# Editing a nanobody against a glutathione S-transferase

The binder, a nanobody, covered a patch of short helices and loops on a glutathione S-transferase from Catellatospora methionotrophica, with a few arginines along one edge. Every structure and every effect on binding described here came from computer prediction, and none was measured.

Target sequence: MLIYKILLPSEWAALEQAGQFDGSPFDHASGFVHLSSRDQVAATALRVFGGEPELVVVAVDPRAVTETLRWEESRDRGVFPHVYGPLLRSAVVAVYRVAGAAAVDEALPR

Starting nanobody: QVQLVESGGGSVQAGGSLRLSCAASGSISSFKVFGWYRQAPGKQRELVAAIHTDGRTAYADFVKGRFTISRDNAKNTVYLQMNSLKPEDTAVYYCKAVKLLNPRTFKREDYWGQGTQVTVSS

Numbering runs sequentially along each chain rather than by an antibody scheme. At the start, the binder's three variable loops, CDR1 to CDR3, and part of its framework surrounded the target's P25, F26, H28 and A29, while framework acids paired with the target's R47, R75 and R77. Each round edited the working design, the best so far, and was compared with it.

## Round 1: A50G

With A50G in CDR2, the binder was predicted to hold the target less tightly. The alanine's methyl group had rested on the target's P25, whereas glycine only grazed target A29. Losing that small nonpolar contact probably explained the result, and the edit was discarded.

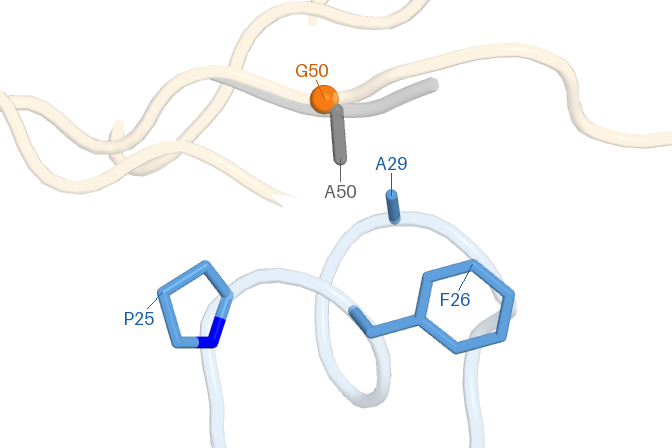
A50G near target P25, F26 and A29, with the old side chain gray, the new one orange and target residues blue, as in all close-ups. Here and below, any dashes link polar atoms that lie close in one sampled model; some don't hold up in repeat predictions, and the text doesn't count them.

## Round 2: L100F

The predicted verdict on L100F in CDR3 was weaker binding. Leucine had only brushed the target's H28. Phenylalanine settled against it, and binder F106 gained contact with target V33, but binder K32 lost its place on H28. The larger ring may have displaced a more useful neighbour, so leucine stayed.

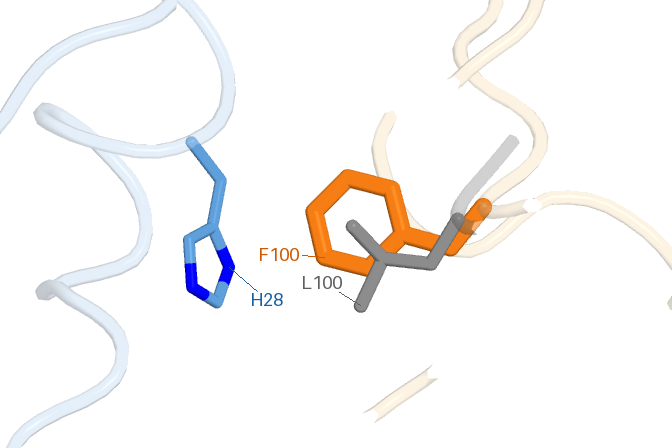
L100F beside target H28.

## Round 3: R56S

Within CDR2, R56S sharply decreased the predicted affinity. Arginine had lain against the target's P25, and with serine the binder could no longer be placed reliably. Arginine's long stem can cover a proline ring, which serine is probably too short to do. The edit was dropped.

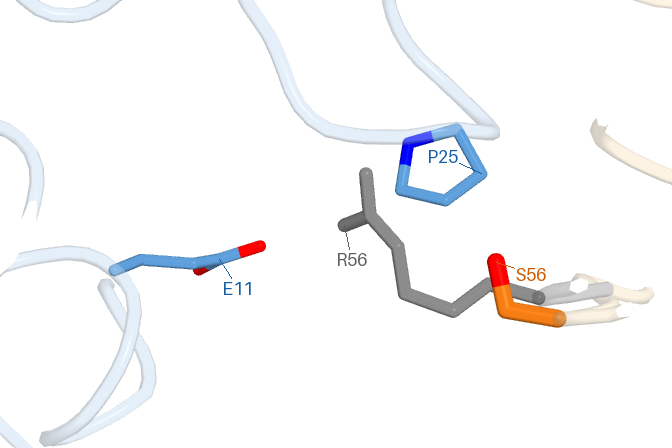
R56S with target E11 and P25.

## Round 4: F106G and D110S

Once CDR3 received F106G and D110S, the complex was expected to form more readily. F106 had touched the target's D22, H28, G31, F32, G85 and P86, while glycine merely skimmed the last two. Position 110 made no lasting contact before or after.

Binder R108, however, gained a hydrogen bond to the backbone of target D22 and shifted its bond with target H28 from backbone to side chain. Binder A50 also reached target F26, while binder L47 left target S30. Removing the ring may have made room for R108, although neither edit was tested alone. Both entered the working design.

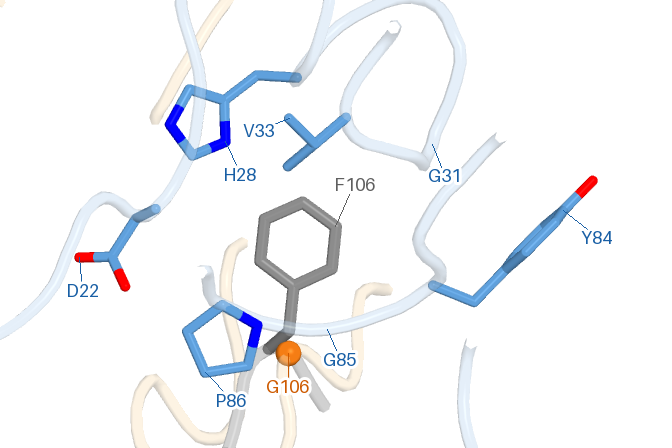
F106G among target D22, H28, G31, V33, Y84, G85 and P86.

## Round 5: K32H and V98A

In short, the prediction for K32H in CDR1 with V98A in CDR3 was much worse. Histidine lost the lysine's contact with target H28, and alanine kept a faint touch on H28 but none on target A29. Binder H52 reached H28, while binder A50 left target P25 and F26. The shorter side chains may have loosened the fit around this helix, and neither was kept.

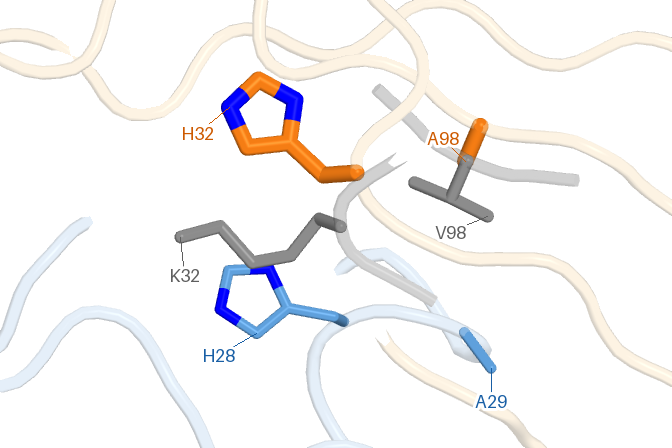
K32H and V98A near target H28 and A29.

## Round 6: H52A and P103T

Carrying H52A in CDR2 and P103T in CDR3, the binder was predicted to bind better than the working design. Alanine still met target P25, and threonine kept the backbone hydrogen bond to target Q20. Target F26 exchanged binder A50 for A60 as a partner. These modest shifts did not clearly explain the gain. Both edits were carried forward.

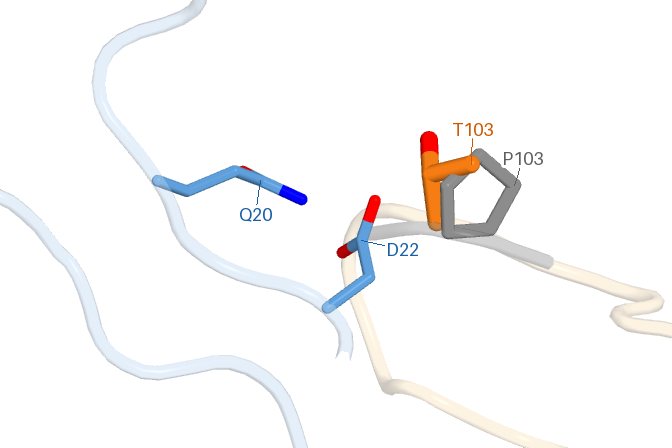
P103T with target Q20 and D22.

## Round 7: A58G

With A58G in CDR2, the model suggested a tighter grip on the target. Alanine had pressed on the target's F26, whereas glycine only lightly touched P25 and F26. Less contact was no obvious reason for a gain, but removing the methyl may have let the loop sit more comfortably. G58 joined the working design.

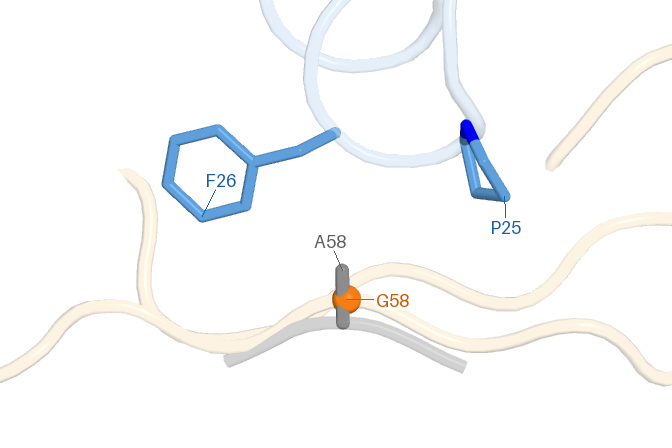
A58G beside target P25 and F26.

## Round 8: R104K and R108S

The CDR3 pair R104K and R108S came back with far lower predicted affinity. Position 104 remained marginal, adding a light touch on target Q20 to one on P86. R108 had hydrogen-bonded to the target's H28 and the backbones of D22 and G31, while also lying against H28 and G31. Serine kept none of this, the likelier cause of the drop. Both edits were discarded.

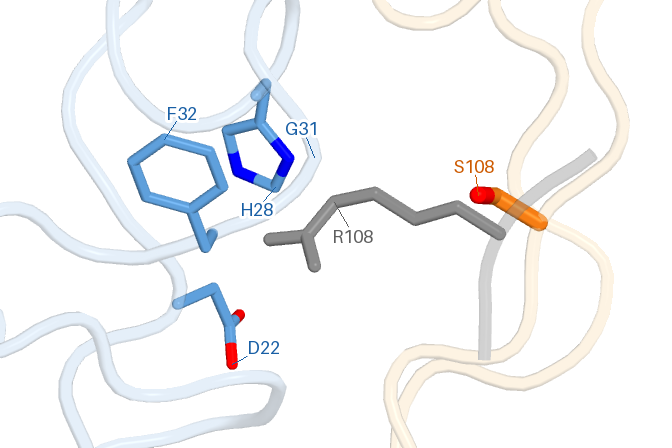
R108S with target D22, H28, G31 and F32.

## Round 9: K32E and T57A

Together, K32E in CDR1 and T57A in CDR2 greatly reduced the computed affinity. Glutamate stayed against target H28 and even hydrogen-bonded to it, while alanine lost threonine's slight contact with target P25. Elsewhere, binder T103 lost its bond to target Q20, and binder R108 lost its bond to target D22 and its packing on G31. The new bond apparently could not make up for a disturbed CDR3, and the pair was dropped.

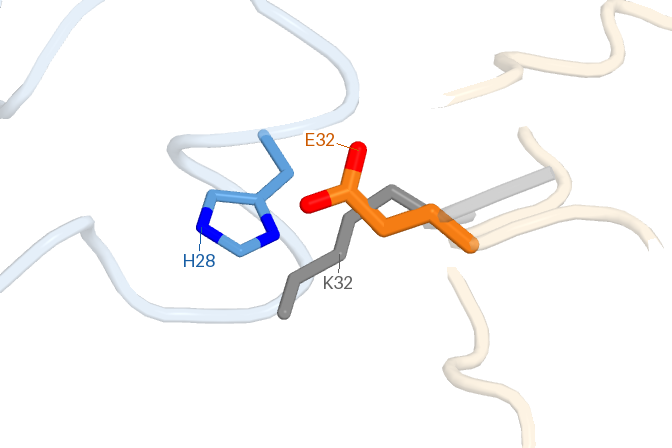
K32E beside target H28.

## Round 10: F34M and T103P

After F34M in CDR1 and T103P in CDR3, the complex was expected to form about as readily as before. Position 34 had no persistent target contact with either side chain. The restored proline kept the hydrogen bond to target Q20, as suited a bond made through the backbone. This hinted that threonine had mattered little in round 6. The working design was unchanged.

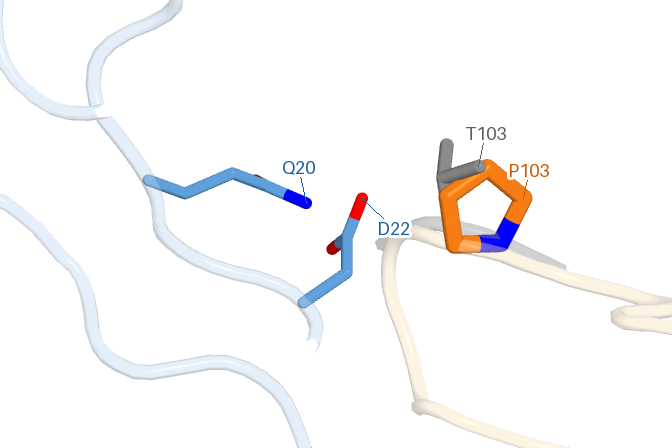
T103P with target Q20 and D22.

## Round 11: G58S and R108G

The predicted result of G58S in CDR2 with R108G in CDR3 was far worse. No dependable binding arrangement emerged, so new contacts could not be read. Glycine could not supply the arginine's side-chain hydrogen bonds, and serine may have crowded target P25 and F26. Neither edit was retained.

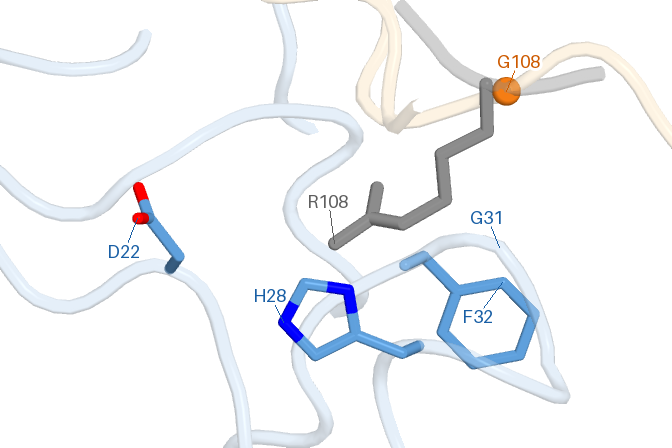
R108G with target D22, H28, G31 and F32.

## Round 12: T105V and R108I

With T105V and R108I in CDR3, the binder was modelled as binding much more weakly than the working design. Valine lost threonine's glancing contacts with target Y84, G85 and P86. Isoleucine only brushed target H28 and G31, and binder T103 lost its bond to target Q20. A nonpolar side chain seemed a poor substitute for a hydrogen-bond donor at 108, and the pair was set aside.

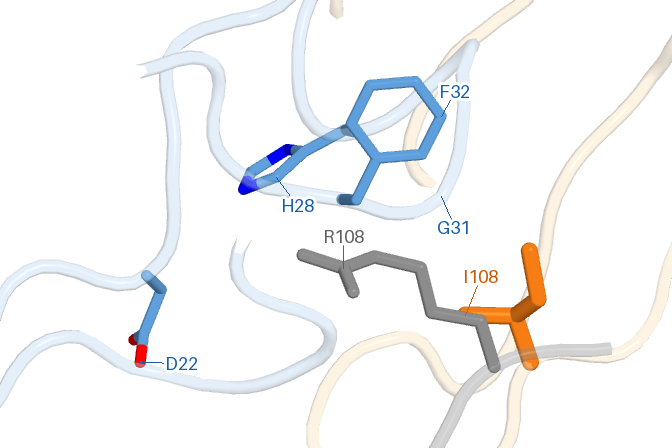
R108I with target D22, H28, G31 and F32.

## Round 13: K99R and R108S

Given K99R and R108S in CDR3, the binder was predicted to hold the target far less firmly. Position 99 stayed clear of the target, and S108 again lost all of the arginine's contacts. An arginine added elsewhere in the loop evidently did not replace one positioned at target D22, H28 and G31. Both edits were dropped.

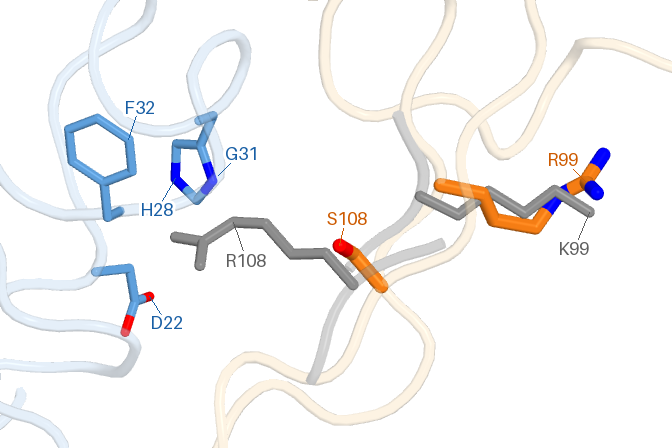
R108S and K99R, with target D22, H28, G31 and F32.

## Round 14: K32Q and L100Y

For K32Q in CDR1 with L100Y in CDR3, predicted affinity fell steeply. Tyrosine packed against target H28 and hydrogen-bonded to it, where leucine had just grazed D22 and H28. But glutamine lost the lysine's contact with H28, and binder V33, T103 and R108 lost their links to target P25, Q20 and D22, respectively. As in round 2, a ring at 100 may have unsettled its neighbours. The working design stood.

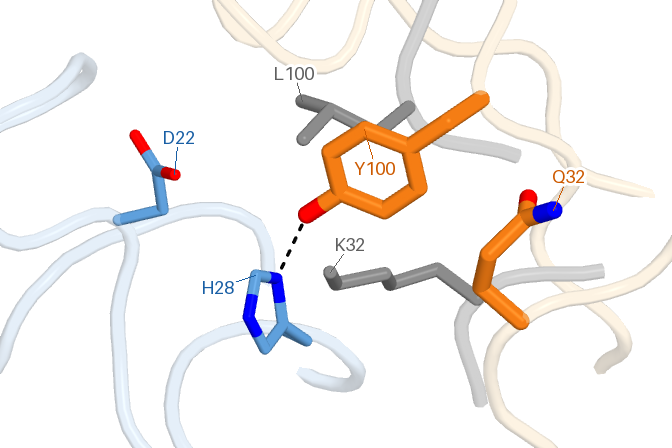
L100Y and K32Q near target D22 and H28.

## Round 15: V98I and R108Y

Within CDR3, V98I and R108Y cut the predicted affinity severely. Isoleucine made firmer contact with target A29 than valine had, but binder V33 lost its own contact there. Tyrosine, though large and able to hydrogen-bond, found no stable hold, suggesting that size alone could not replace arginine. Neither edit was kept.

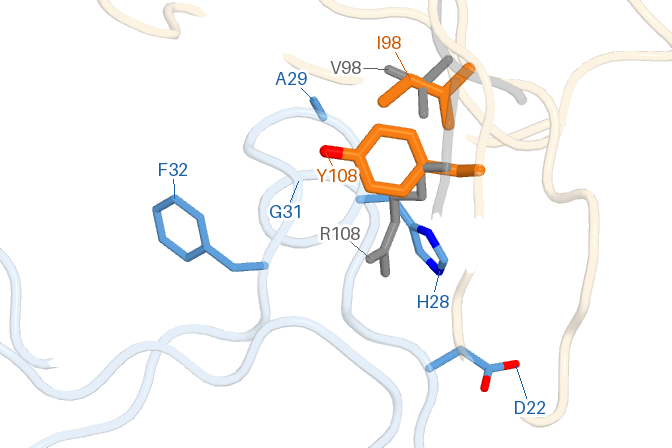
R108Y and V98I with target D22, H28, A29, G31 and F32.

## Round 16: Y59F

With Y59F in CDR2, the complex was expected to form much as before. Both rings only skimmed target F26, so the tyrosine's hydroxyl appeared to contribute little. The working design kept Y59.

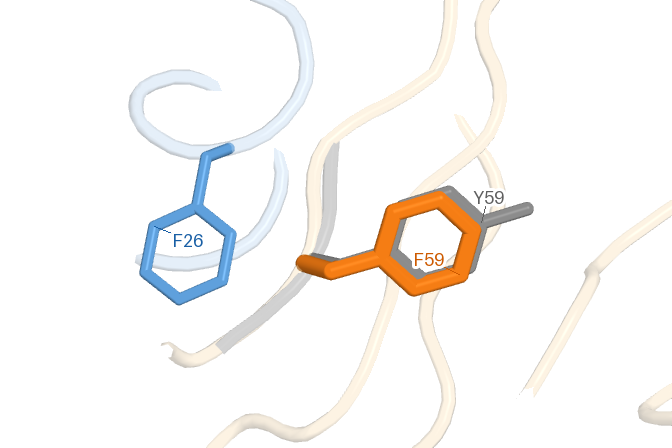
Y59F near target F26.

## Round 17: V33R and L100G

In sum, V33R in CDR1 with L100G in CDR3 was predicted to be much worse, and the binder's position became uncertain. Valine had nestled against target P25, H28 and A29, a spot probably too tight for a long, charged arginine. Glycine also removed the side chain that had brushed target D22 and H28. The pair was discarded.

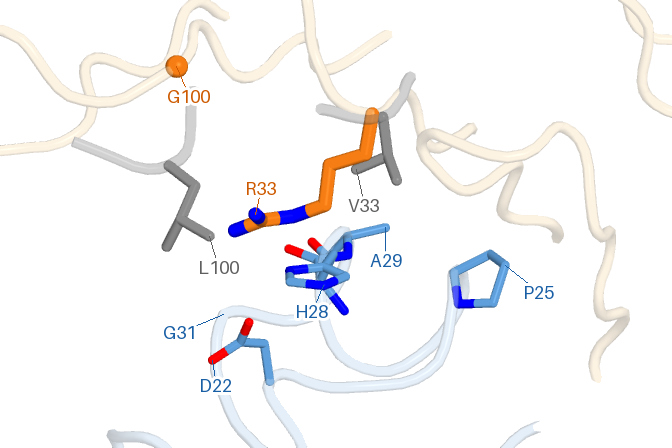
V33R and L100G, laid onto the earlier design's pose, with target D22, P25, H28, A29 and G31.

## Round 18: A50T

Carrying A50T in CDR2, the binder was predicted to bind far more weakly than the working design. Threonine kept target P25 and added F26, but three framework contacts disappeared: L47 with target S30, A60 with target F26, and the salt bridge from D61 to target R47. The branched side chain may have wedged the framework away, so alanine stayed.

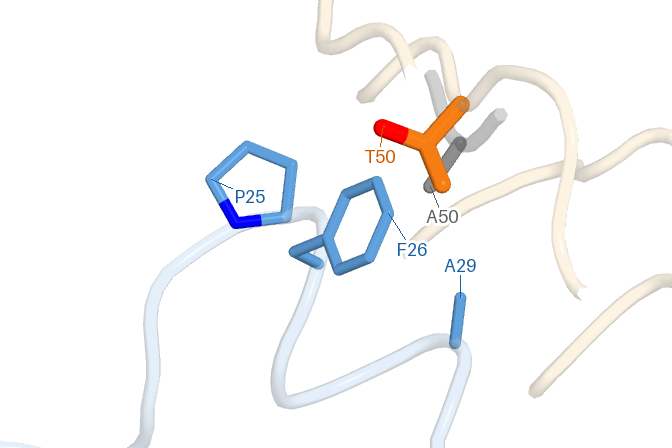
A50T with target P25, F26 and A29.

## What this target wants from a binder

The best design was the one from round 7, carrying H52A, A58G, P103T, F106G and D110S. It had a confidently modelled interface and was predicted to bind far better than the starting nanobody.

Final nanobody: QVQLVESGGGSVQAGGSLRLSCAASGSISSFKVFGWYRQAPGKQRELVAAIATDGRTGYADFVKGRFTISRDNAKNTVYLQMNSLKPEDTAVYYCKAVKLLNTRTGKRESYWGQGTQVTVSS

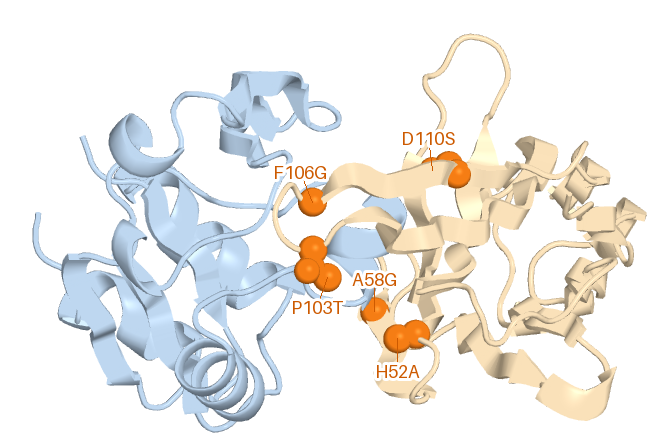
The final complex, with the target pale blue, the binder pale orange and side chains that differ from the start as orange spheres.

The predictions favored arginine at binder position 108, hydrogen-bonding to target D22, H28 and G31, with glycine at 106 perhaps giving it room. Every replacement of R108 fared far worse, as did every replacement of binder K32, though always alongside a second edit.

Around target P25, F26 and A29, they favored small binder residues: V33, A52, G58 and especially A50, where both glycine and threonine lost ground. The long R56 was also preferred to serine. Binder positions 34, 59 and 103 tolerated the alternatives tried.

The unedited supporting contacts were not tested. Binder Y37 and K96 bonded to the backbone of target A29, L47 covered target F26, A29 and S30, and the acids E46 and D61 paired with the target's arginines.

Above all, the predictions argued against extra bulk at binder positions 50 and 100, where a new contact came at the expense of existing ones.